# Designing a minibinder for a four-helix bundle protein

The target is a four-helix bundle protein from Wenzhouxiangella sp. AB-CW3, and the sequence used here may be one domain of it.

Target sequence: MTVWKEGVSLAADICRLTRHFPRQVQFGLGLQMQRSAISVPSNIAEGAARGSEKELLRFLKISRGSLMELDTQIRIASEIELFDQPETLLERIRVQNAKLNALIQTQKAKLL

Starting binder, 92 residues long: DEFDEEDFDALQEAMAEFLDAVADGDEEAIEKAANELGSSFSSLASSSYSSSLSDSSDFSSDAKTAFKGAANGDLKGFAKFIKLFDKLLDAI

The two are predicted to dock like this:
Amino acid sequence: MTVWKEGVSLAADICRLTRHFPRQVQFGLGLQMQRSAISVPSNIAEGAARGSEKELLRFLKISRGSLMELDTQIRIASEIELFDQPETLLERIRVQNAKLNALIQTQKAKLL
Amino acid sequence: DEFDEEDFDALQEAMAEFLDAVADGDEEAIEKAANELGSSFSSLASSSYSSSLSDSSDFSSDAKTAFKGAANGDLKGFAKFIKLFDKLLDAI
Repeated sequence: MTVWKEGVSLAADICRLTRHFPRQVQFGLGLQMQRSAISVPSNIAEGAARGSEKELLRFLKISRGSLMELDTQIRIASEIELFDQPETLLERIRVQNAKLNALIQTQKAKLL
Repeated sequence: DEFDEEDFDALQEAMAEFLDAVADGDEEAIEKAANELGSSFSSLASSSYSSSLSDSSDFSSDAKTAFKGAANGDLKGFAKFIKLFDKLLDAI
């Protein structure tokens, strides 16, 4: 599942990014960003593992929520100058979100 | 103190390397990274007085199981492993 693999790769990059934050920020915003980023592929995997279309749809929506939390956290981190040039990372999130939304719409159609 | 910052840094690096290996689908890299992640978790648990880390011996085994499943397209083990990692983050 491509969206899952891309989510795993994004989570790895977030873990690397947050290591460079000041130590006290690492234990606050840094950990929150890691949790949000890891939750994206984790919830996709949970939904796929449940074996029903209803459960898959439910967990895909949870994953989308985590992705939007991460979007906000990246914008906050950039605004307070924890890292430069968030545009590439935000574009990756936009693409990931578009793929996740397409998958959600496909699952909704199956349940009609 | 309740944990060693160097142990925490090692855990963060090991997690990033594990996630990269999983995304690449490189089975040998995944196994190596899972072993290193388990070792980093055990080191952090030994330097911490948190009771939620007392089950550190099973973490490496669960990481290897999750990795084997993910490498074969079975995402159930990965989901379980990530929940265990999330518990670790809550403990620290």

The site lies along the target's helices. Nonpolar surface comes from target Trp4, Val8, Phe27, Leu31, Ile38 and several alanines, and charge from target Lys5, Arg16, Arg19, Arg23, Arg35 and Glu46. The binder meets it mainly through its own helices 1 and 5.

All structures and binding effects described here are computed predictions, not experimental measurements. Each variant is compared with its parent, the best design so far. Residues belong to the binder unless marked as the target's.

## Variant 1

What happens with aspartate in place of Phe3, isoleucine in place of Phe8, proline in place of Ala23 and arginine in place of Leu75?

Predicted affinity falls. In the parent, both phenylalanines rest on target Phe27, Ala23 meets target Val8 and Ser9, and Leu75 covers target Trp4 and Ala45. No reliable complex emerges, but charges may suit these nonpolar contacts poorly, and proline may distort helix 1.

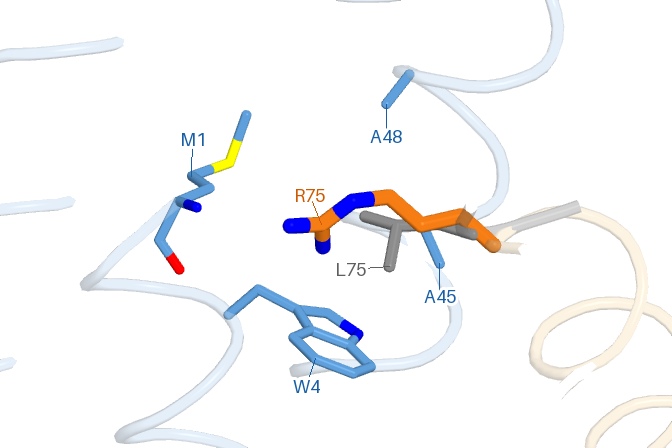
Arginine (orange) in place of Leu75 (gray), with target Trp4, Ala45 and Ala48 (blue). Only one of the repeated predictions is pictured each time, with dashes for its possible hydrogen bonds; the description keeps to bonds found in a majority of the models.

## Variant 2

What about leucine in place of Phe3, aspartate in place of Glu5 and tyrosine in place of Gln12?

These are predicted to impair binding severely. The parent's Glu5 pairs with target Arg23, and Gln12 hydrogen-bonds to target Gln34. The new arrangement is uncertain, though aspartate may fall short and bulky tyrosine may not fit.

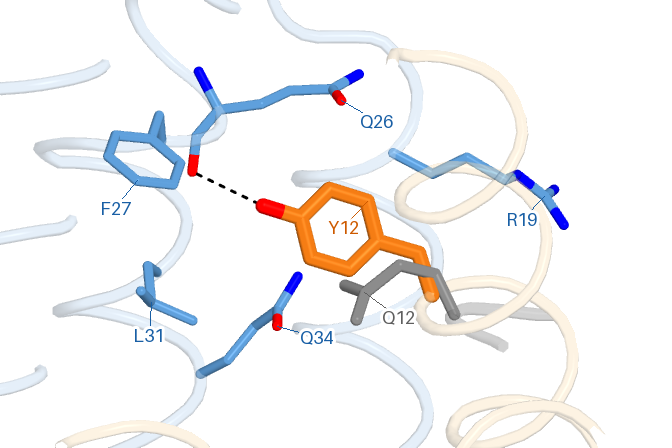
Tyrosine in place of Gln12, with target Arg19, Phe27 and Gln34.

## Variant 3

How does the binder fare with serine in place of Glu13, glutamine in place of Glu17, histidine in place of Phe78 and phenylalanine in place of Asp86?

Its predicted affinity drops. Positions 13 and 86 lose salt bridges to target Arg19 and Arg35, respectively. His78 keeps target Trp4 but leaves target Val8, Pro41 and Ser42. Phe86 packs against target Arg35, Ile38 and Ser39, apparently too little to offset the other changes.

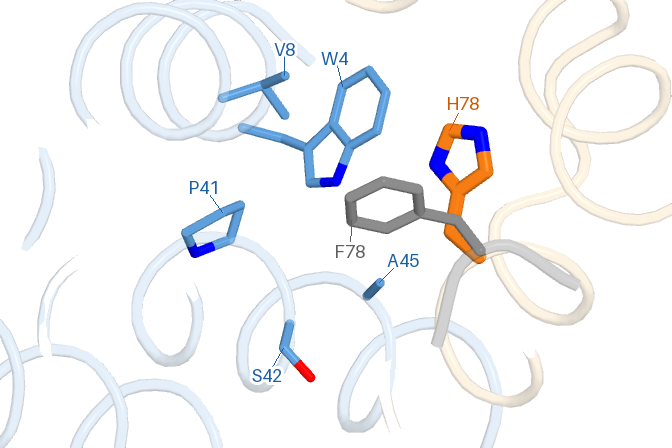
Histidine in place of Phe78, with target Trp4, Val8 and Pro41.

## Variant 4

What follows from leucine in place of Phe3, threonine in place of Asp9, methionine in place of Leu19 and alanine in place of Asp86?

Predicted affinity falls sharply. Without a dependable structure, the cause is open. Removing the acidic partners of target Arg23 and Arg35 may contribute, as may altering Leu19's fit against target Val8, Ala11 and Ala12.

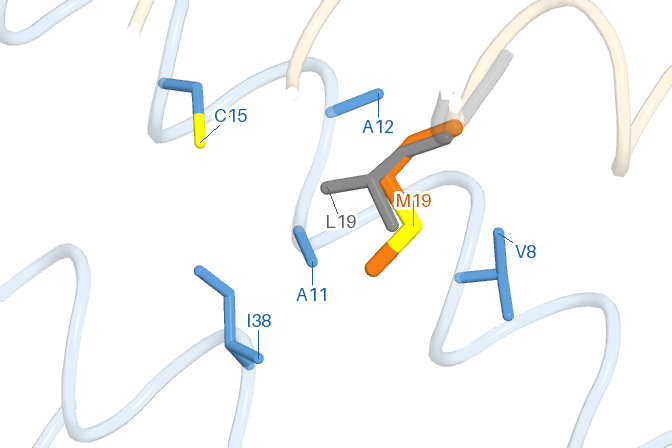
Methionine in place of Leu19, with target Val8, Ala11 and Ala12.

## Variant 5

What is the effect of lysine in place of Phe3, asparagine in place of Val22 and methionine in place of Phe85?

The set is predicted to impair binding greatly. The original residues lie against target Phe27, Trp4 and Ile38, respectively. The variant cannot be placed confidently, but polar lysine and asparagine plausibly make poorer partners for those target rings.

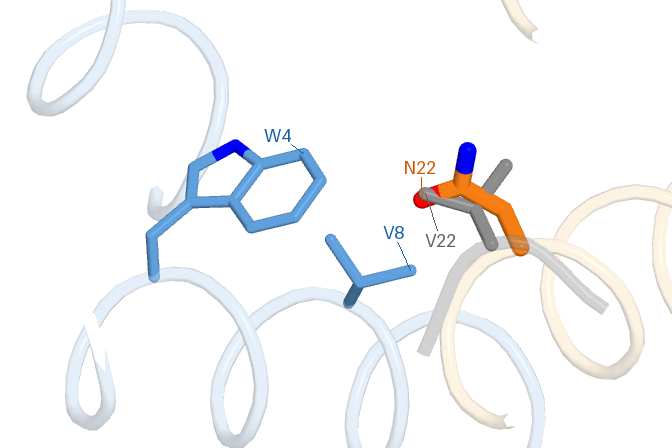
Asparagine in place of Val22, with target Trp4 and Val8.

## Variant 6

What comes of glutamine in place of Asp9, alanine in place of Leu75, serine in place of Phe85 and glutamate in place of Asp86?

Predicted affinity declines, and the bound geometry is unresolved. Neutral glutamine cannot keep the salt bridge to target Arg23, while the smaller residues at 75 and 85 in helix 5 may leave target Trp4 and Ile38 less covered.

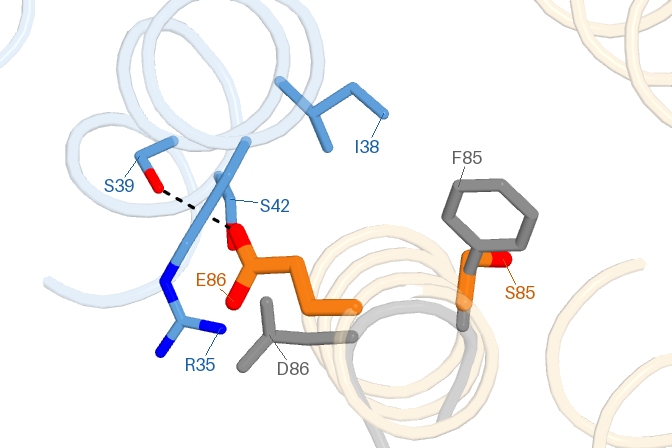
Glutamate in place of Asp86 and serine in place of Phe85, with target Arg35 and Ile38.

## Variant 7

What happens with aspartate in place of Glu13, tryptophan in place of Ala23, leucine in place of Ala70 and arginine in place of Lys83?

Together they are predicted to impair binding. Asp13 still pairs with target Arg19, and position 70 stays off the interface. Trp23 gains a backbone hydrogen bond to target Lys5, and Met15 reaches target Ile38. However, Trp23 and Phe78 lose target Val8, and Arg83 gives up the salt bridge to target Glu46. These losses may outweigh the gains.

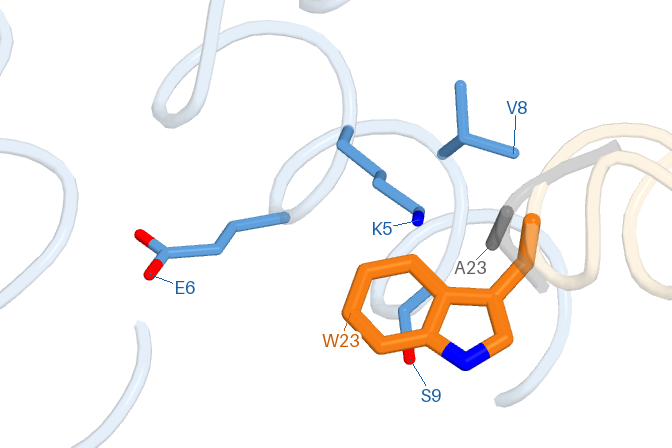
Tryptophan in place of Ala23, with target Lys5, Val8 and Ser9.

## Variant 8

How about proline in place of Glu5, arginine in place of Phe78 and valine in place of Ile82?

Predicted affinity falls. Pro5 cannot pair with target Arg23, Arg78 retains only target Trp4, and Val82 only target Ser42. Leu75 and Lys76 also lose their packing, suggesting that a charge at 78 unsettles this end of helix 5.

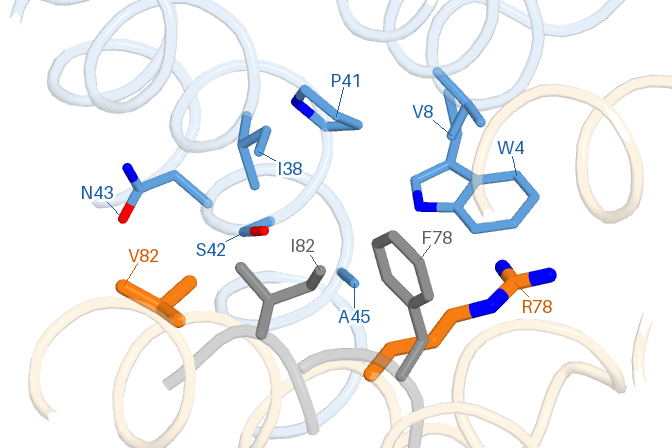
Arginine in place of Phe78 and valine in place of Ile82, with target Trp4, Ile38 and Ser42.

## Variant 9

What results from methionine in place of Glu5, glutamine in place of Met15, proline in place of Lys83 and alanine in place of Phe85?

A steep fall in predicted affinity follows, with no trustworthy complex. The charges that pair with target Arg23 and Glu46 are gone, as is the ring against target Ile38. Proline may also disrupt helix 5.

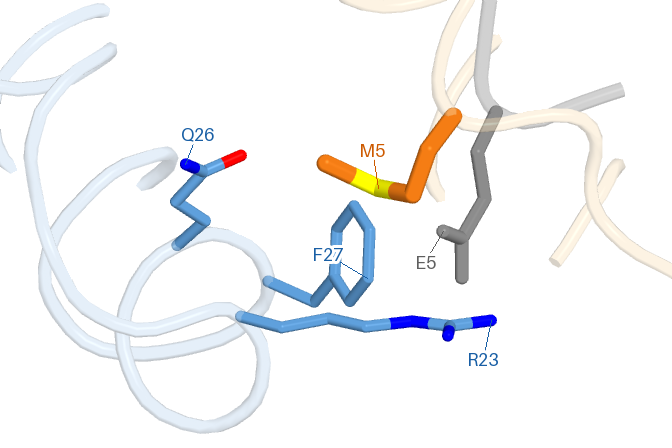
Methionine in place of Glu5, with target Arg23, Gln26 and Phe27.

## Variant 10

What about alanine in place of Glu17, phenylalanine in place of Leu19, tyrosine in place of Asp20 and alanine in place of Phe85?

These are predicted to impair binding strongly. In the parent, Leu19 sits against target Val8, Ala11 and Ala12, and Asp20 pairs with target Arg16. Two large rings may crowd this stretch, although the modelled placement is too uncertain to tell.

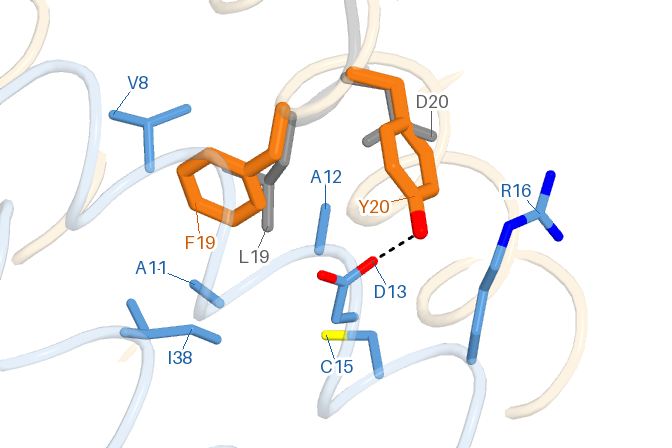
Phenylalanine in place of Leu19 and tyrosine in place of Asp20, with target Val8, Ala12 and Arg16.

## Variant 11

How does the binder respond to arginine in place of Phe8, proline in place of Ala16, isoleucine in place of Leu19 and arginine in place of Lys76?

Predicted affinity plunges, and no clear binding mode emerges. Proline may bend helix 1 opposite target Arg16, while Arg8 puts a charge where the parent's ring covers target Phe27 and Leu31.

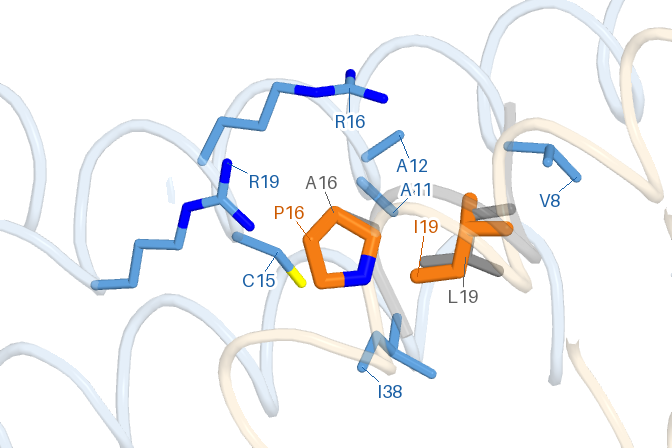
Isoleucine in place of Leu19 and proline in place of Ala16, with target Val8, Ala12 and Arg16.

## Variant 12

What comes of leucine in place of both Phe3 and Ala23, plus methionine in place of Asp86?

The combination is predicted to impair binding. Leu3 keeps target Phe27 and Leu23 adds target Lys5, but Val22 loses target Val8. Met86 trades a salt bridge for packing against target Arg35 and Ile38, possibly a poor exchange beside a positive charge.

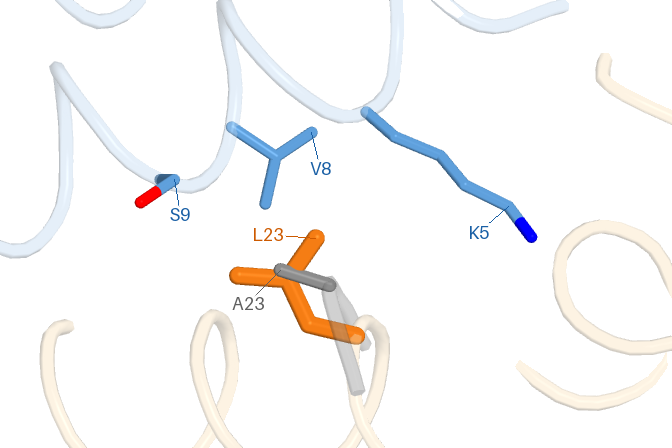
Leucine in place of Ala23, with target Lys5, Val8 and Ser9.

## Variant 13

What happens with isoleucine in place of both Glu5 and Leu75, and alanine in place of Phe78?

Predicted affinity is about unchanged, so the parent stays. Ala78 touches only target Trp4. Ile5 swaps a salt bridge for packing against target Arg23 and Phe27, Ile75 adds target Ala48, and Leu89 adds target Gln34. Either these gains compensate, or the ring at 78 matters less than its contacts suggest.

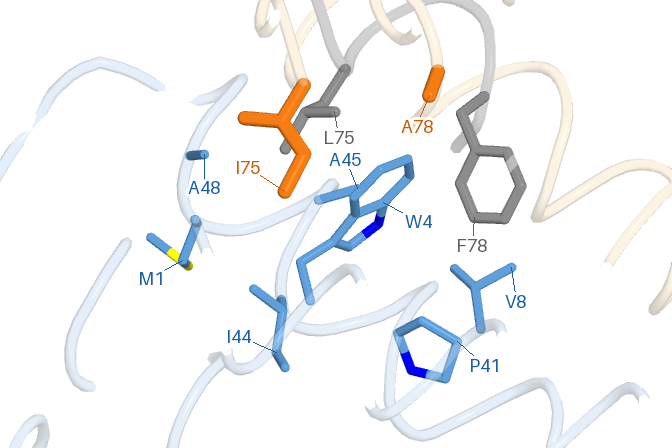
Isoleucine in place of Leu75 and alanine in place of Phe78, with target Trp4, Ala45 and Ala48.

## Variant 14

What follows from valine in place of Leu19, glutamate in place of Asp20, arginine in place of Ala70 and tyrosine in place of Asp90?

Predicted affinity decreases. Glu20 still pairs with target Arg16, and Arg70 makes no lasting contact. The cost more likely lies elsewhere: shorter Val19 misses target Val8, Tyr90 loses the salt bridge to target Arg35, and Gln12 slips off target Arg19.

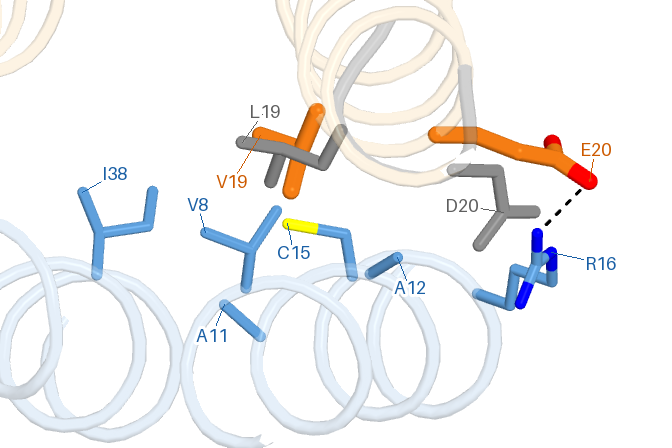
Valine in place of Leu19 and glutamate in place of Asp20, with target Val8, Ala12 and Arg16.

## Variant 15

What is the effect of isoleucine in place of Ala16, aspartate in place of Gly25 and histidine in place of Phe85?

These are predicted to improve binding, and this variant becomes the parent. Larger Ile16 reaches target Cys15 as well as target Arg16. Asp25, at a previously unengaged loop position, forms a salt bridge with target Lys5. His85 keeps a ring against target Ile38. Added packing and charge pairing may both help, though neither is tested alone.

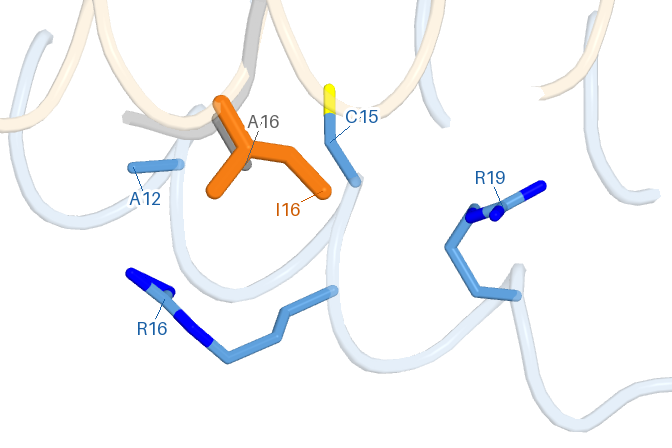
Isoleucine in place of Ala16, with target Cys15, Arg16 and Arg19.

## Variant 16

How about glutamine in place of Glu5, methionine in place of Phe8 and isoleucine in place of Ala79?

Predicted affinity falls far below the parent's. Ile79 keeps target Ala45 and Glu46, but Gln5 only hydrogen-bonds to target Arg23, Met8 loses target Leu31, and Asp9 loses its salt bridges to target Arg19 and Arg23. A loosened start of helix 1 seems the likelier cause.

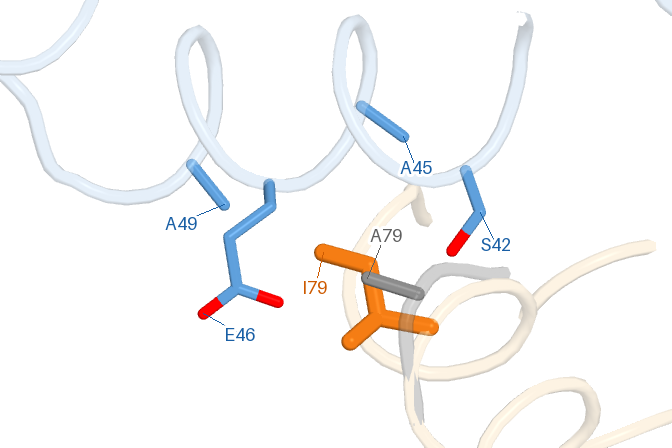
Isoleucine in place of Ala79, with target Ala45 and Glu46.

## Variant 17

What results from valine in place of Asp20, aspartate in place of Asn35, valine in place of Ala79 and glycine in place of Ile82?

Predicted affinity rises greatly, and all four substitutions are kept. Val20 gives up the salt bridge to target Arg16, Asp35 in helix 2 stays off the interface, and Val79 retains target Ala45 and Glu46. Gly82 only grazes target Ile38 and Ser42, perhaps making room for Phe81, which now meets target Ile38. The contacts do not readily explain so large a gain.

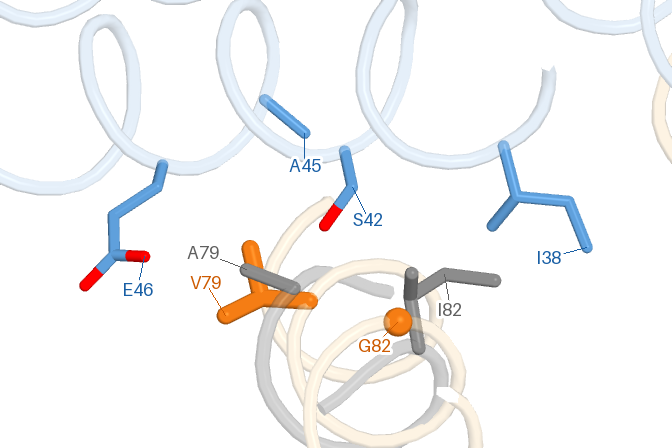
Valine in place of Ala79 and glycine in place of Ile82, with target Ile38, Ser42, Ala45 and Glu46.

## What the predictions favor

The best design is variant 17, which also carries the substitutions of variant 15. Its modelled interface is confident, and its predicted affinity is far above the starting binder's.

Final sequence: DEFDEEDFDALQEAMIEFLVAVADDDEEAIEKAADELGSSFSSLASSSYSSSLSDSSDFSSDAKTAFKGAANGDLKGFVKFGKLHDKLLDAI

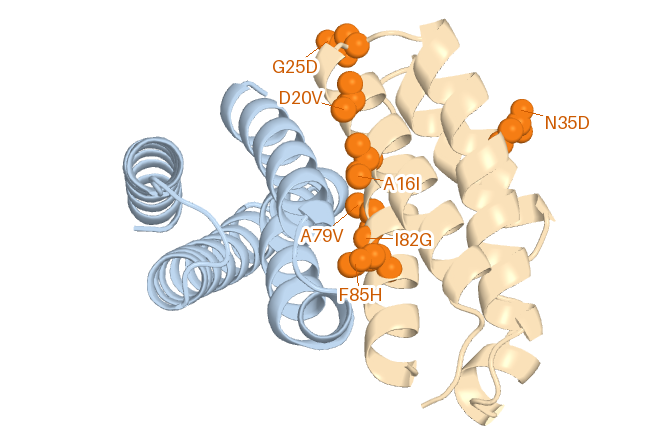
The final complex, with the target pale blue, the binder pale orange and side chains that differ from the start as orange spheres.

Because substitutions come in groups, single-position preferences are inferences. The predictions favor nonpolar side chains over the target's nonpolar patches: Phe3 and Phe8 at target Phe27, Ile16 at target Cys15, Leu19, Val22 and a small Ala23 around target Val8, and Leu75 and Phe78 at target Trp4. Alanine at 78 is tolerated alongside added packing elsewhere. In the best design, rings at 81 and 85 cover target Ile38 beside a tiny residue at 82.

They also favor complementary polar partners: acids at 5, 9 and 13 for target Arg19 and Arg23, at 25 for target Lys5, and at 86 and 90 for target Arg35, with Lys83 for target Glu46 and Gln12 for target Gln34. The acids at 5 and 20 can give way to branched nonpolar residues in some combinations.

The predictions argue against prolines in the contact helices, charges on the nonpolar patches, bulky rings at 12, 19 or 23, and removing the acids that face target Arg35.